# A helical minibinder against a LuxR-type helix-turn-helix domain

The surface this binder covers, on an HTH luxR-type domain-containing protein, is a patch of helices and loops, largely nonpolar and bordered by arginines. The binder, 87 residues long, lays its first two helices across it. Every structure here is computed, and every gain, loss or tie is an estimate rather than a measurement.

Target sequence: MSMLSYETDRRPQPDNPCLRSDEVHLLSLLATGLPVESVARRLHVCPRTVRRRYRGVCDKIGVSSVIEAVAWAARRRLI

Starting binder: HSEEEAEAFFRKRLKIFGELAEYVMESDNPELIRLKRKMIRYFVKSVRDGRIDEEISKAFDELLKAAQKELGMPEEELIAKLAEKAQ

Predicted complex (target, then binder):
Amino acid sequence: MSMLSYETDRRPQPDNPCLRSDEVHLLSLLATGLPVESVARRLHVCPRTVRRRYRGVCDKIGVSSVIEAVAWAARRRLI
Amino acid sequence: HSEEEAEAFFRKRLKIFGELAEYVMESDNPELIRLKRKMIRYFVKSVRDGRIDEEISKAFDELLKAAQKELGMPEEELIAKLAEKAQ
């Protein structure tokens, strides 16, 4: 019989999520601790767009917060 | 091995630190910005070095106190909210 695996409550993460260069850049700006409004100014977008983008990055890599996403990227030397 | 210890440390602490950072993310208060940067820098350094930096706890406490002042929320209430979200 085949192996049985149990999933936790979490959504499955992609085995090897790829971040675009703009997503990596976003994380690098957030890693400086700048407020969302300042990041938005640097990226020439509105703050709502910044929040949508970092939320999308968090969803892509399977974490729930910016600092988790920053740690994820730092472990991989992306930032 | 130190990478495993760092990962276990970050797994247990990262949610709490992340929730605090999320709670204050919209602030343009210079003190909160400075303390958030400090906390994040210690986290990134610890991840890159593969070892725990004891300054992380101090940075967390400083940020917690500053956030409590800005939000006008009792420290116990803020800690309870962070702990609830970190579960």

On the binder's first helix, L14 and M25 make nonpolar contacts, E22 hydrogen-bonds to the target's Y54, and E26 pairs with the target's R51. The second helix runs from the target's T32–P35 stretch, past I67, to its C-terminus. Each variant is built on the best design so far, the working design, and compared with it.

## 1. I40P/F43L

The binder bearing I40P/F43L is predicted to underperform the working design by a wide margin. On the second helix, I40 rests on the target's A31 and F43 on its I67, but the variant has no reliable pose. Proline removes a backbone hydrogen bond and tends to kink a helix, making it the likelier culprit, though the changes are not separated.

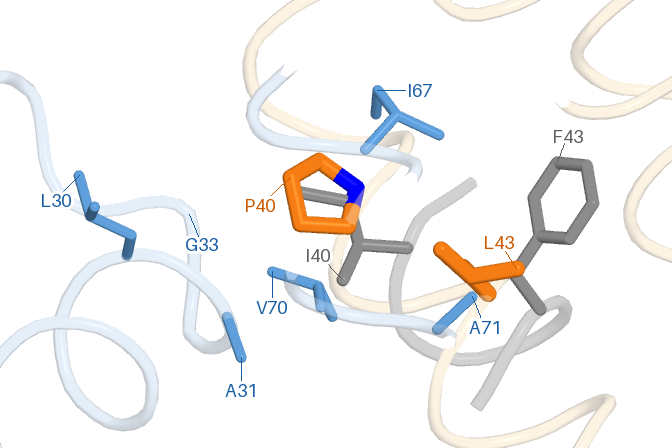
I40P/F43L near the target's A31, I67 and A71, with old side chains in gray, new ones in orange and target residues in blue. Throughout, dashed lines are the polar contacts of just the one model drawn; the text goes by what most predictions agree on, which may be fewer bonds.

## 2. L14V/V44W

Computationally, the binder carrying L14V/V44W binds far less favorably than the working design. L14 lies against the target's I67, E68 and A71, while V44 only grazes its V70 and A74. No convincing complex emerges. Valine shortens the reach at 14, and tryptophan may be too bulky for the space at 44.

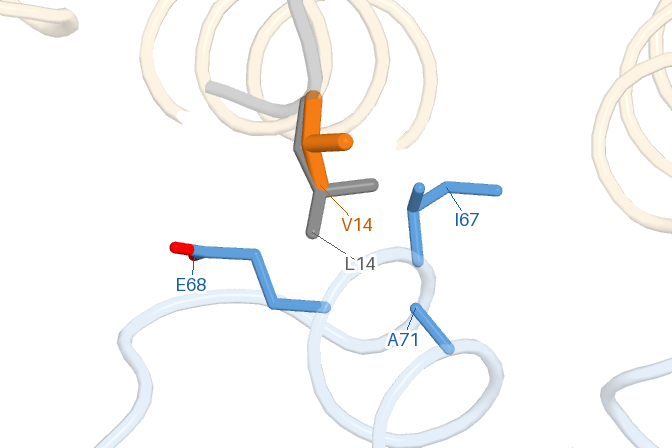
L14V beside the target's I67, E68 and A71.

## 3. E22V/R48F

It would seem that E22V/R48F leaves predicted affinity much lower. E22 hydrogen-bonds to the target's Y54 and V66 backbone, which a valine side chain cannot do. R48, on the second helix, bonds to the backbone of the target's I79, despite the like charge of R77 nearby. The variant cannot be placed with confidence, and either change could be responsible.

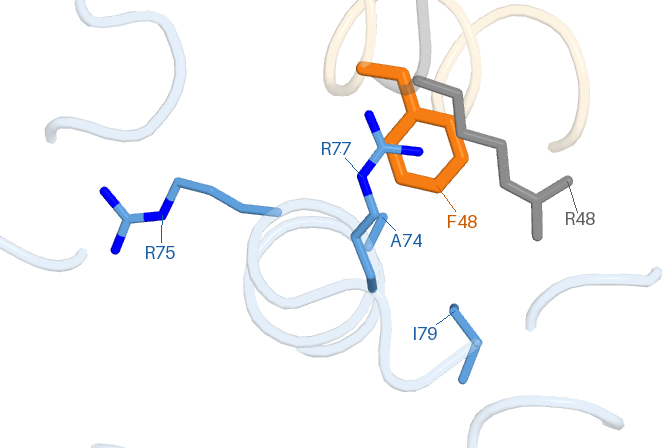
R48F with the target's A74, R75, R77 and I79.

## 4. E19D/E22K

The E19D/E22K variant loses affinity in the prediction, and its pose is uncertain. E19 only brushes the target's S64, so shortening it has little obvious cost. Lysine at 22, however, replaces a hydrogen-bond acceptor with a positively charged donor, probably a poor partner for the backbone NH of the target's V66.

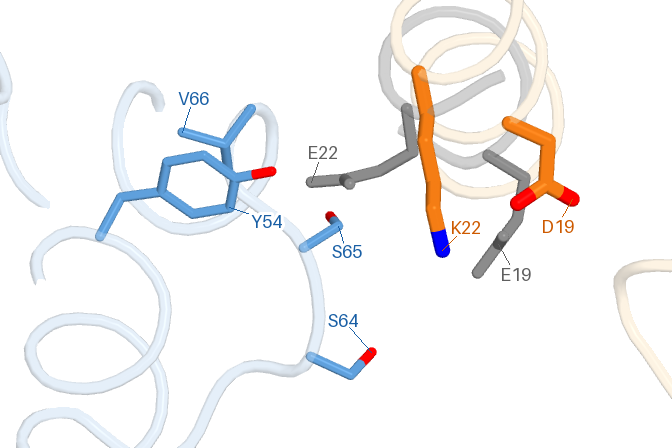
E19D/E22K by the target's Y54, S64, S65 and V66.

## 5. G18N/E26K

Relative to the working design, G18N/E26K seems to disfavor the modelled complex. N18 skims the target's S65 and I67 as glycine did, while K26 gives up the glutamate's salt bridge to the target's R51 and its contact with V36. The binder shifts, and the unchanged E22 loses both hydrogen bonds. Added bulk at 18 might cause that displacement, with or without help from the charge reversal.

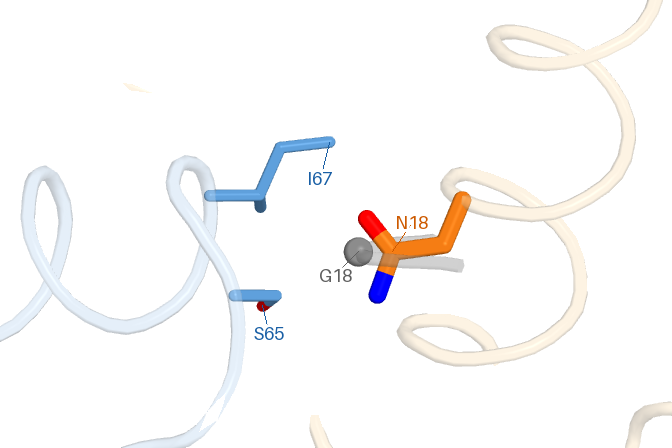
G18N next to the target's S65 and I67.

## 6. K15L/E22K

The binder bearing K15L/E22K is expected to underperform the working design. K15 has only glancing contact with the target's S64 and E68, whereas E22 is well engaged with Y54 and V66. Again no dependable pose appears, and the recurrence with a different partner change points toward the lysine at 22.

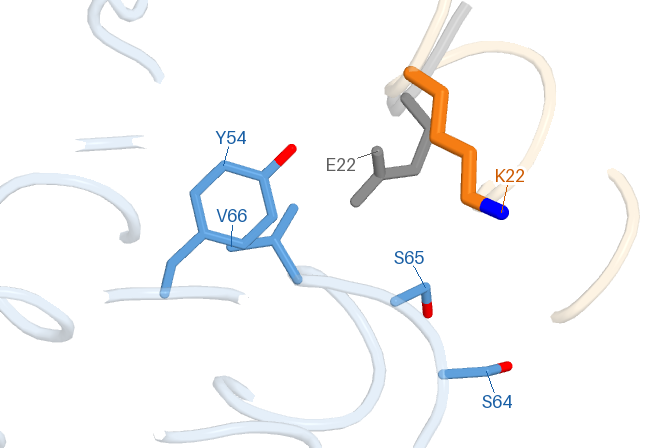
E22K facing the target's Y54, S64, S65 and V66.

## 7. F17K/M39L

Computationally, F17K/M39L binds much less favorably than the working design. F17 and M39, one from each helix, sit just at the edge of the target's I67, and those light contacts hardly explain why the variant finds no settled pose. Possibly the pair helps hold the binder's helices together, in a greasy environment that would not suit lysine.

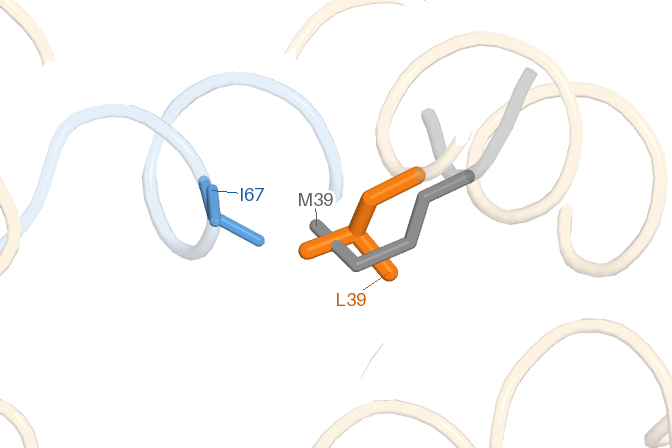
M39L near the target's I67.

## 8. F17W/E22A

It would seem that F17W/E22A lowers the computed affinity. W17 makes the same slight contact with the target's I67 as phenylalanine. A22, though, holds nothing steadily, so the bonds to the target's Y54 and V66 and the packing on S65 are gone. Since no positive charge is introduced, this suggests that the glutamate's own interactions matter.

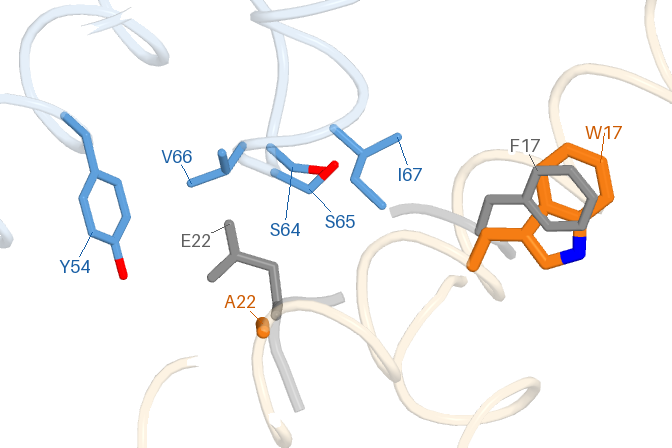
F17W/E22A with the target's Y54, S65, V66 and I67.

## 9. E22K/I33H

The E22K/I33H variant is predicted to lose affinity. I33, early in the second helix, leans on the target's P35, and histidine is a more polar partner for that ring. With no trustworthy pose, its effect cannot be separated from that of E22K, which has now accompanied a loss with three different partners.

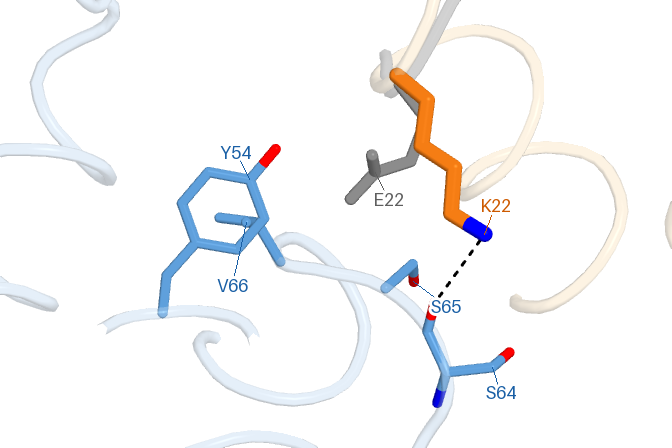
E22K among the target's Y54, S64, S65 and V66.

## 10. R11Q/L14E

Relative to the working design, R11Q/L14E seems to favor the modelled complex. Neither arginine nor glutamine at 11 holds on to the target. At 14, leucine's packing on the target's I67, E68 and A71 gives way to a salt bridge with R75. Elsewhere, the binder's I40 picks up the target's G33, and its V44 picks up A31. The new ion pair is a plausible cause, although both changes also make the binder less positive toward an arginine-rich surface. Both are carried forward.

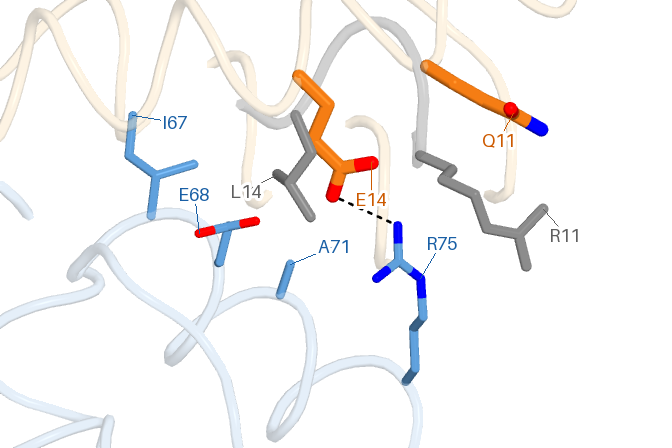
R11Q/L14E with the target's I67, E68, A71 and R75.

## 11. M25I/E26Q

The binder bearing M25I/E26Q underperforms the new working design in the prediction. M25 reaches across the target's V36, Y54 and V66, while the shorter, branched isoleucine keeps no lasting contact. Neutral Q26 stays faintly in touch with the target's R51 but cannot form the salt bridge. Packing and charge pairing go together, so their shares are unknown.

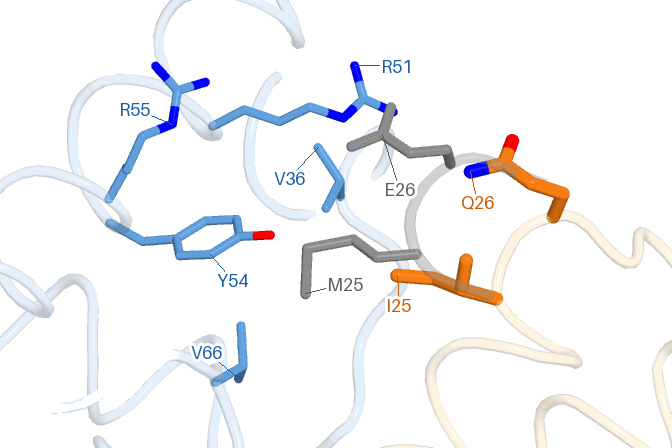
M25I/E26Q against the target's V36, R51, Y54 and V66.

## 12. K15N/R48K

Computationally, the binder carrying K15N/R48K binds less favorably than the working design. K15 by now forms a salt bridge with the target's E68, which asparagine reduces to a graze. K48 actually engages the target's A74 and I79 backbone more than the arginine does in this design, so the lost ion pair is the more natural explanation.

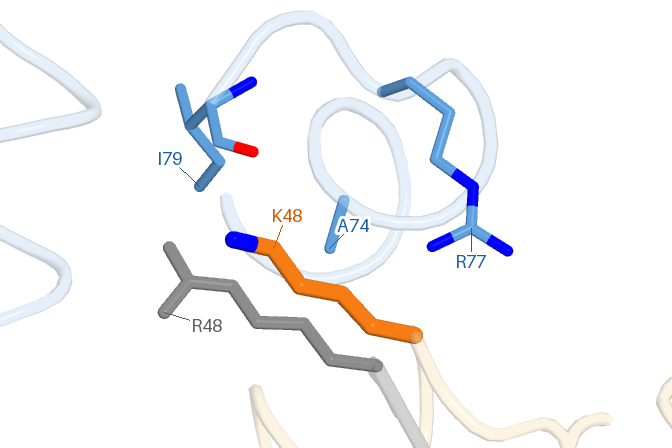
R48K beside the target's A74, R77 and I79.

## 13. F17V/E19I

It would seem that F17V/E19I leaves predicted affinity lower. In the working design, F17 packs against the target's I67 and E19 hydrogen-bonds to its S64. Neither replacement keeps a stable contact. The binder's K15 also loses the target's E68, and E22 loses S65 and V66. Two beta-branched residues, neither ideal in a helix, may be loosening this whole stretch.

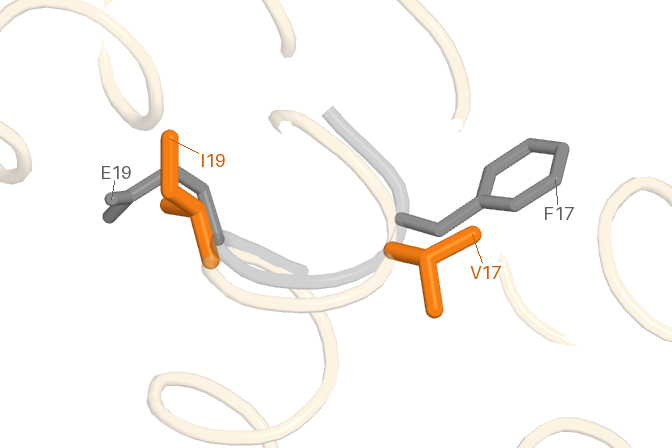
F17V/E19I, with the old binder laid onto the new pose and no target residue close enough to be drawn.

## 14. K36Y/M39F

The K36Y/M39F variant gains predicted affinity. K36 only skirts the target's G33 and L34, whereas tyrosine settles onto G33, where the lack of a side chain leaves backbone open to a flat ring. F39 is as marginal on the target's I67 as methionine was. The binder's M25 gains a main-chain hydrogen bond to the target's V36, while several contacts lapse, including the salt bridge from K15. The ring on G33 may explain the gain, but is not tested alone. Both changes join the working design.

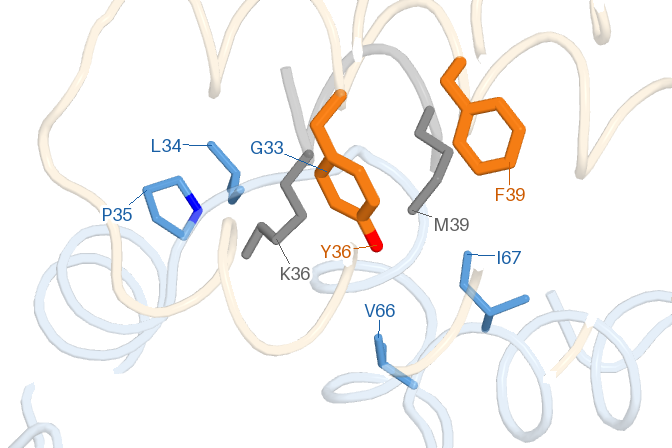
K36Y/M39F with the target's G33, L34, P35 and I67.

## 15. E14S/F43N

Relative to the working design, E14S/F43N seems to strongly disfavor the modelled complex. E14 now sits against the like-charged E68 of the target, and serine turns that into a hydrogen bond, which looks harmless locally. N43, however, abandons phenylalanine's packing on the target's I67 and A71. The binder moves, its F17 leaving I67 and its R37 leaving L34. A small polar residue over that nonpolar patch is the likelier cause.

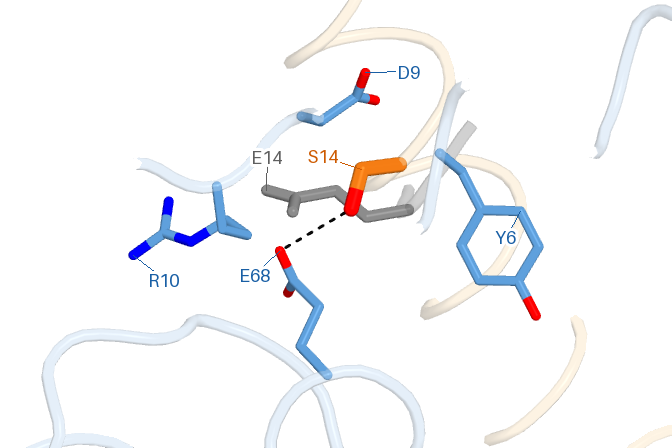
E14S with the target's Y6, D9, R10 and E68, the old binder laid onto the new pose.

## 16. F43L/R48A

The binder bearing F43L/R48A is predicted to perform like the working design. Leucine lets go of the target's A71 but still covers I67. Alanine gives up the target's A74 and the bond to I79, but its backbone hydrogen-bonds to R77, and the like-charge encounter disappears. Apparently a smaller hydrophobe can serve at 43, which also strengthens the case against proline in the first variant. Neither change is kept.

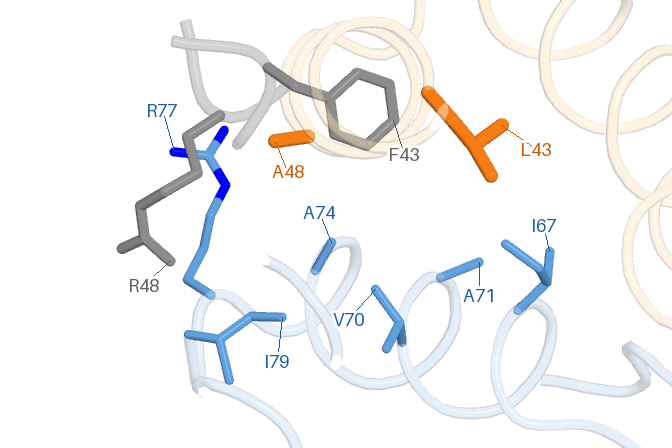
F43L/R48A near the target's I67, A71, A74, R77 and I79.

## 17. E14Y/E26K

Computationally, the binder carrying E14Y/E26K binds comparably to the working design. Tyrosine removes the like-charge pairing with the target's E68 and spreads over I67, E68 and A71. K26 forfeits the salt bridge to the target's R51, and the binder's I40 slips off I67. Either gains and losses cancel or that salt bridge matters little. The working design stays as it is.

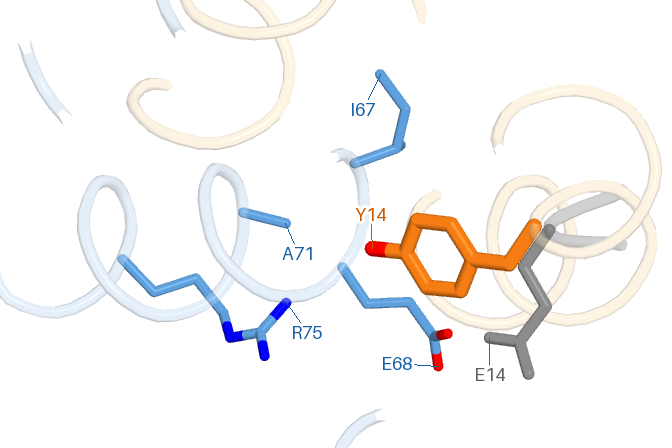
E14Y over the target's I67, E68, A71 and R75.

## 18. F9R/I40M

It would seem that F9R/I40M leaves predicted affinity higher. Position 9 has no persistent target contact with either side chain. I40 touches the target's A31 and I67, and the longer, flexible methionine keeps both while adding G33 and V70. The binder's E14 also no longer crowds the target's E68. Fuller packing at 40 is the simplest reading, though an indirect effect of R9 is possible. Both changes are kept.

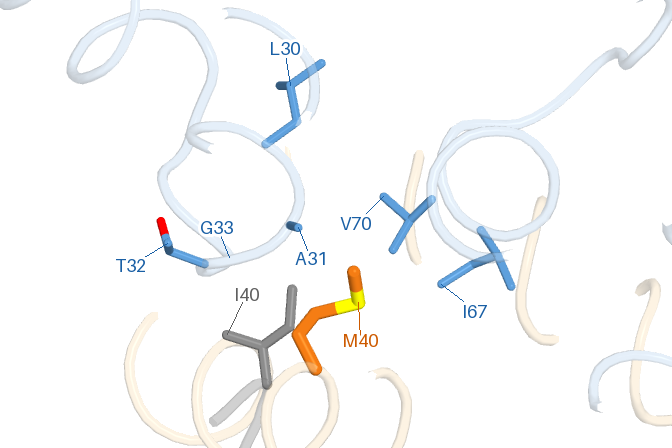
I40M among the target's A31, G33, I67 and V70.

## What the target wants from a binder

The best design overall carries F9R/R11Q/L14E/K36Y/M39F/I40M. It is predicted to bind far better than the starting binder, with a confidently modelled interface.

Final binder: HSEEEAEARFQKREKIFGELAEYVMESDNPELIRLYRKFMRYFVKSVRDGRIDEEISKAFDELLKAAQKELGMPEEELIAKLAEKAQ

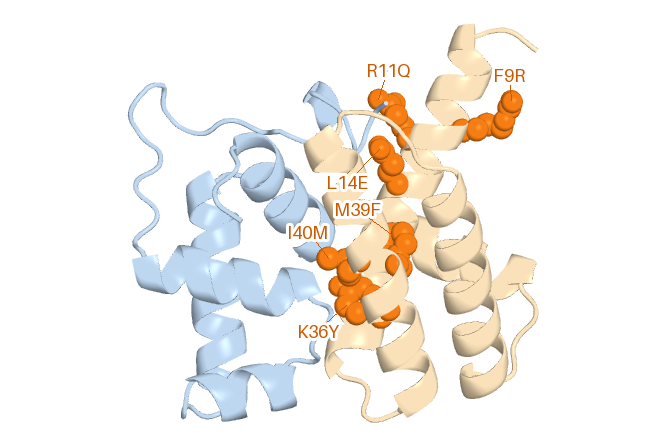
The whole final complex, with the target in pale blue, the binder in pale orange and the side chains that differ from the start as orange spheres.

Because changes come in pairs, the preferences at individual positions are inferences. The predictions favor a nonpolar cover over the target's I67, supplied by the binder's F17, A21, M40 and F43, with V47 extending it across the target's A71, A74 and R75. Position 40 does best with a long, flexible hydrophobe, and 43 accepts phenylalanine or leucine. Along the target's T32–P35 stretch, the favored arrangement has an aromatic ring at binder position 36, I33 on the proline, and R37 bonding to the backbone.

On the first helix, the predictions favor glutamate at 22, bonded to the target's Y54, since every variant that replaces it fares worse. They also favor methionine at 25, reaching the target's V36 and V66. The binder's E26 pairs with R51, but positions 14, 26 and 48 all show some latitude, and the salt bridge from E14 to the target's R75 does not survive into the final model.

The changes to avoid, by these predictions, are proline within the second helix, a small polar residue at 43, lysine or valine at 17, and any loss of the glutamate at 22. Added bulk at 18 or 44 is also suspect.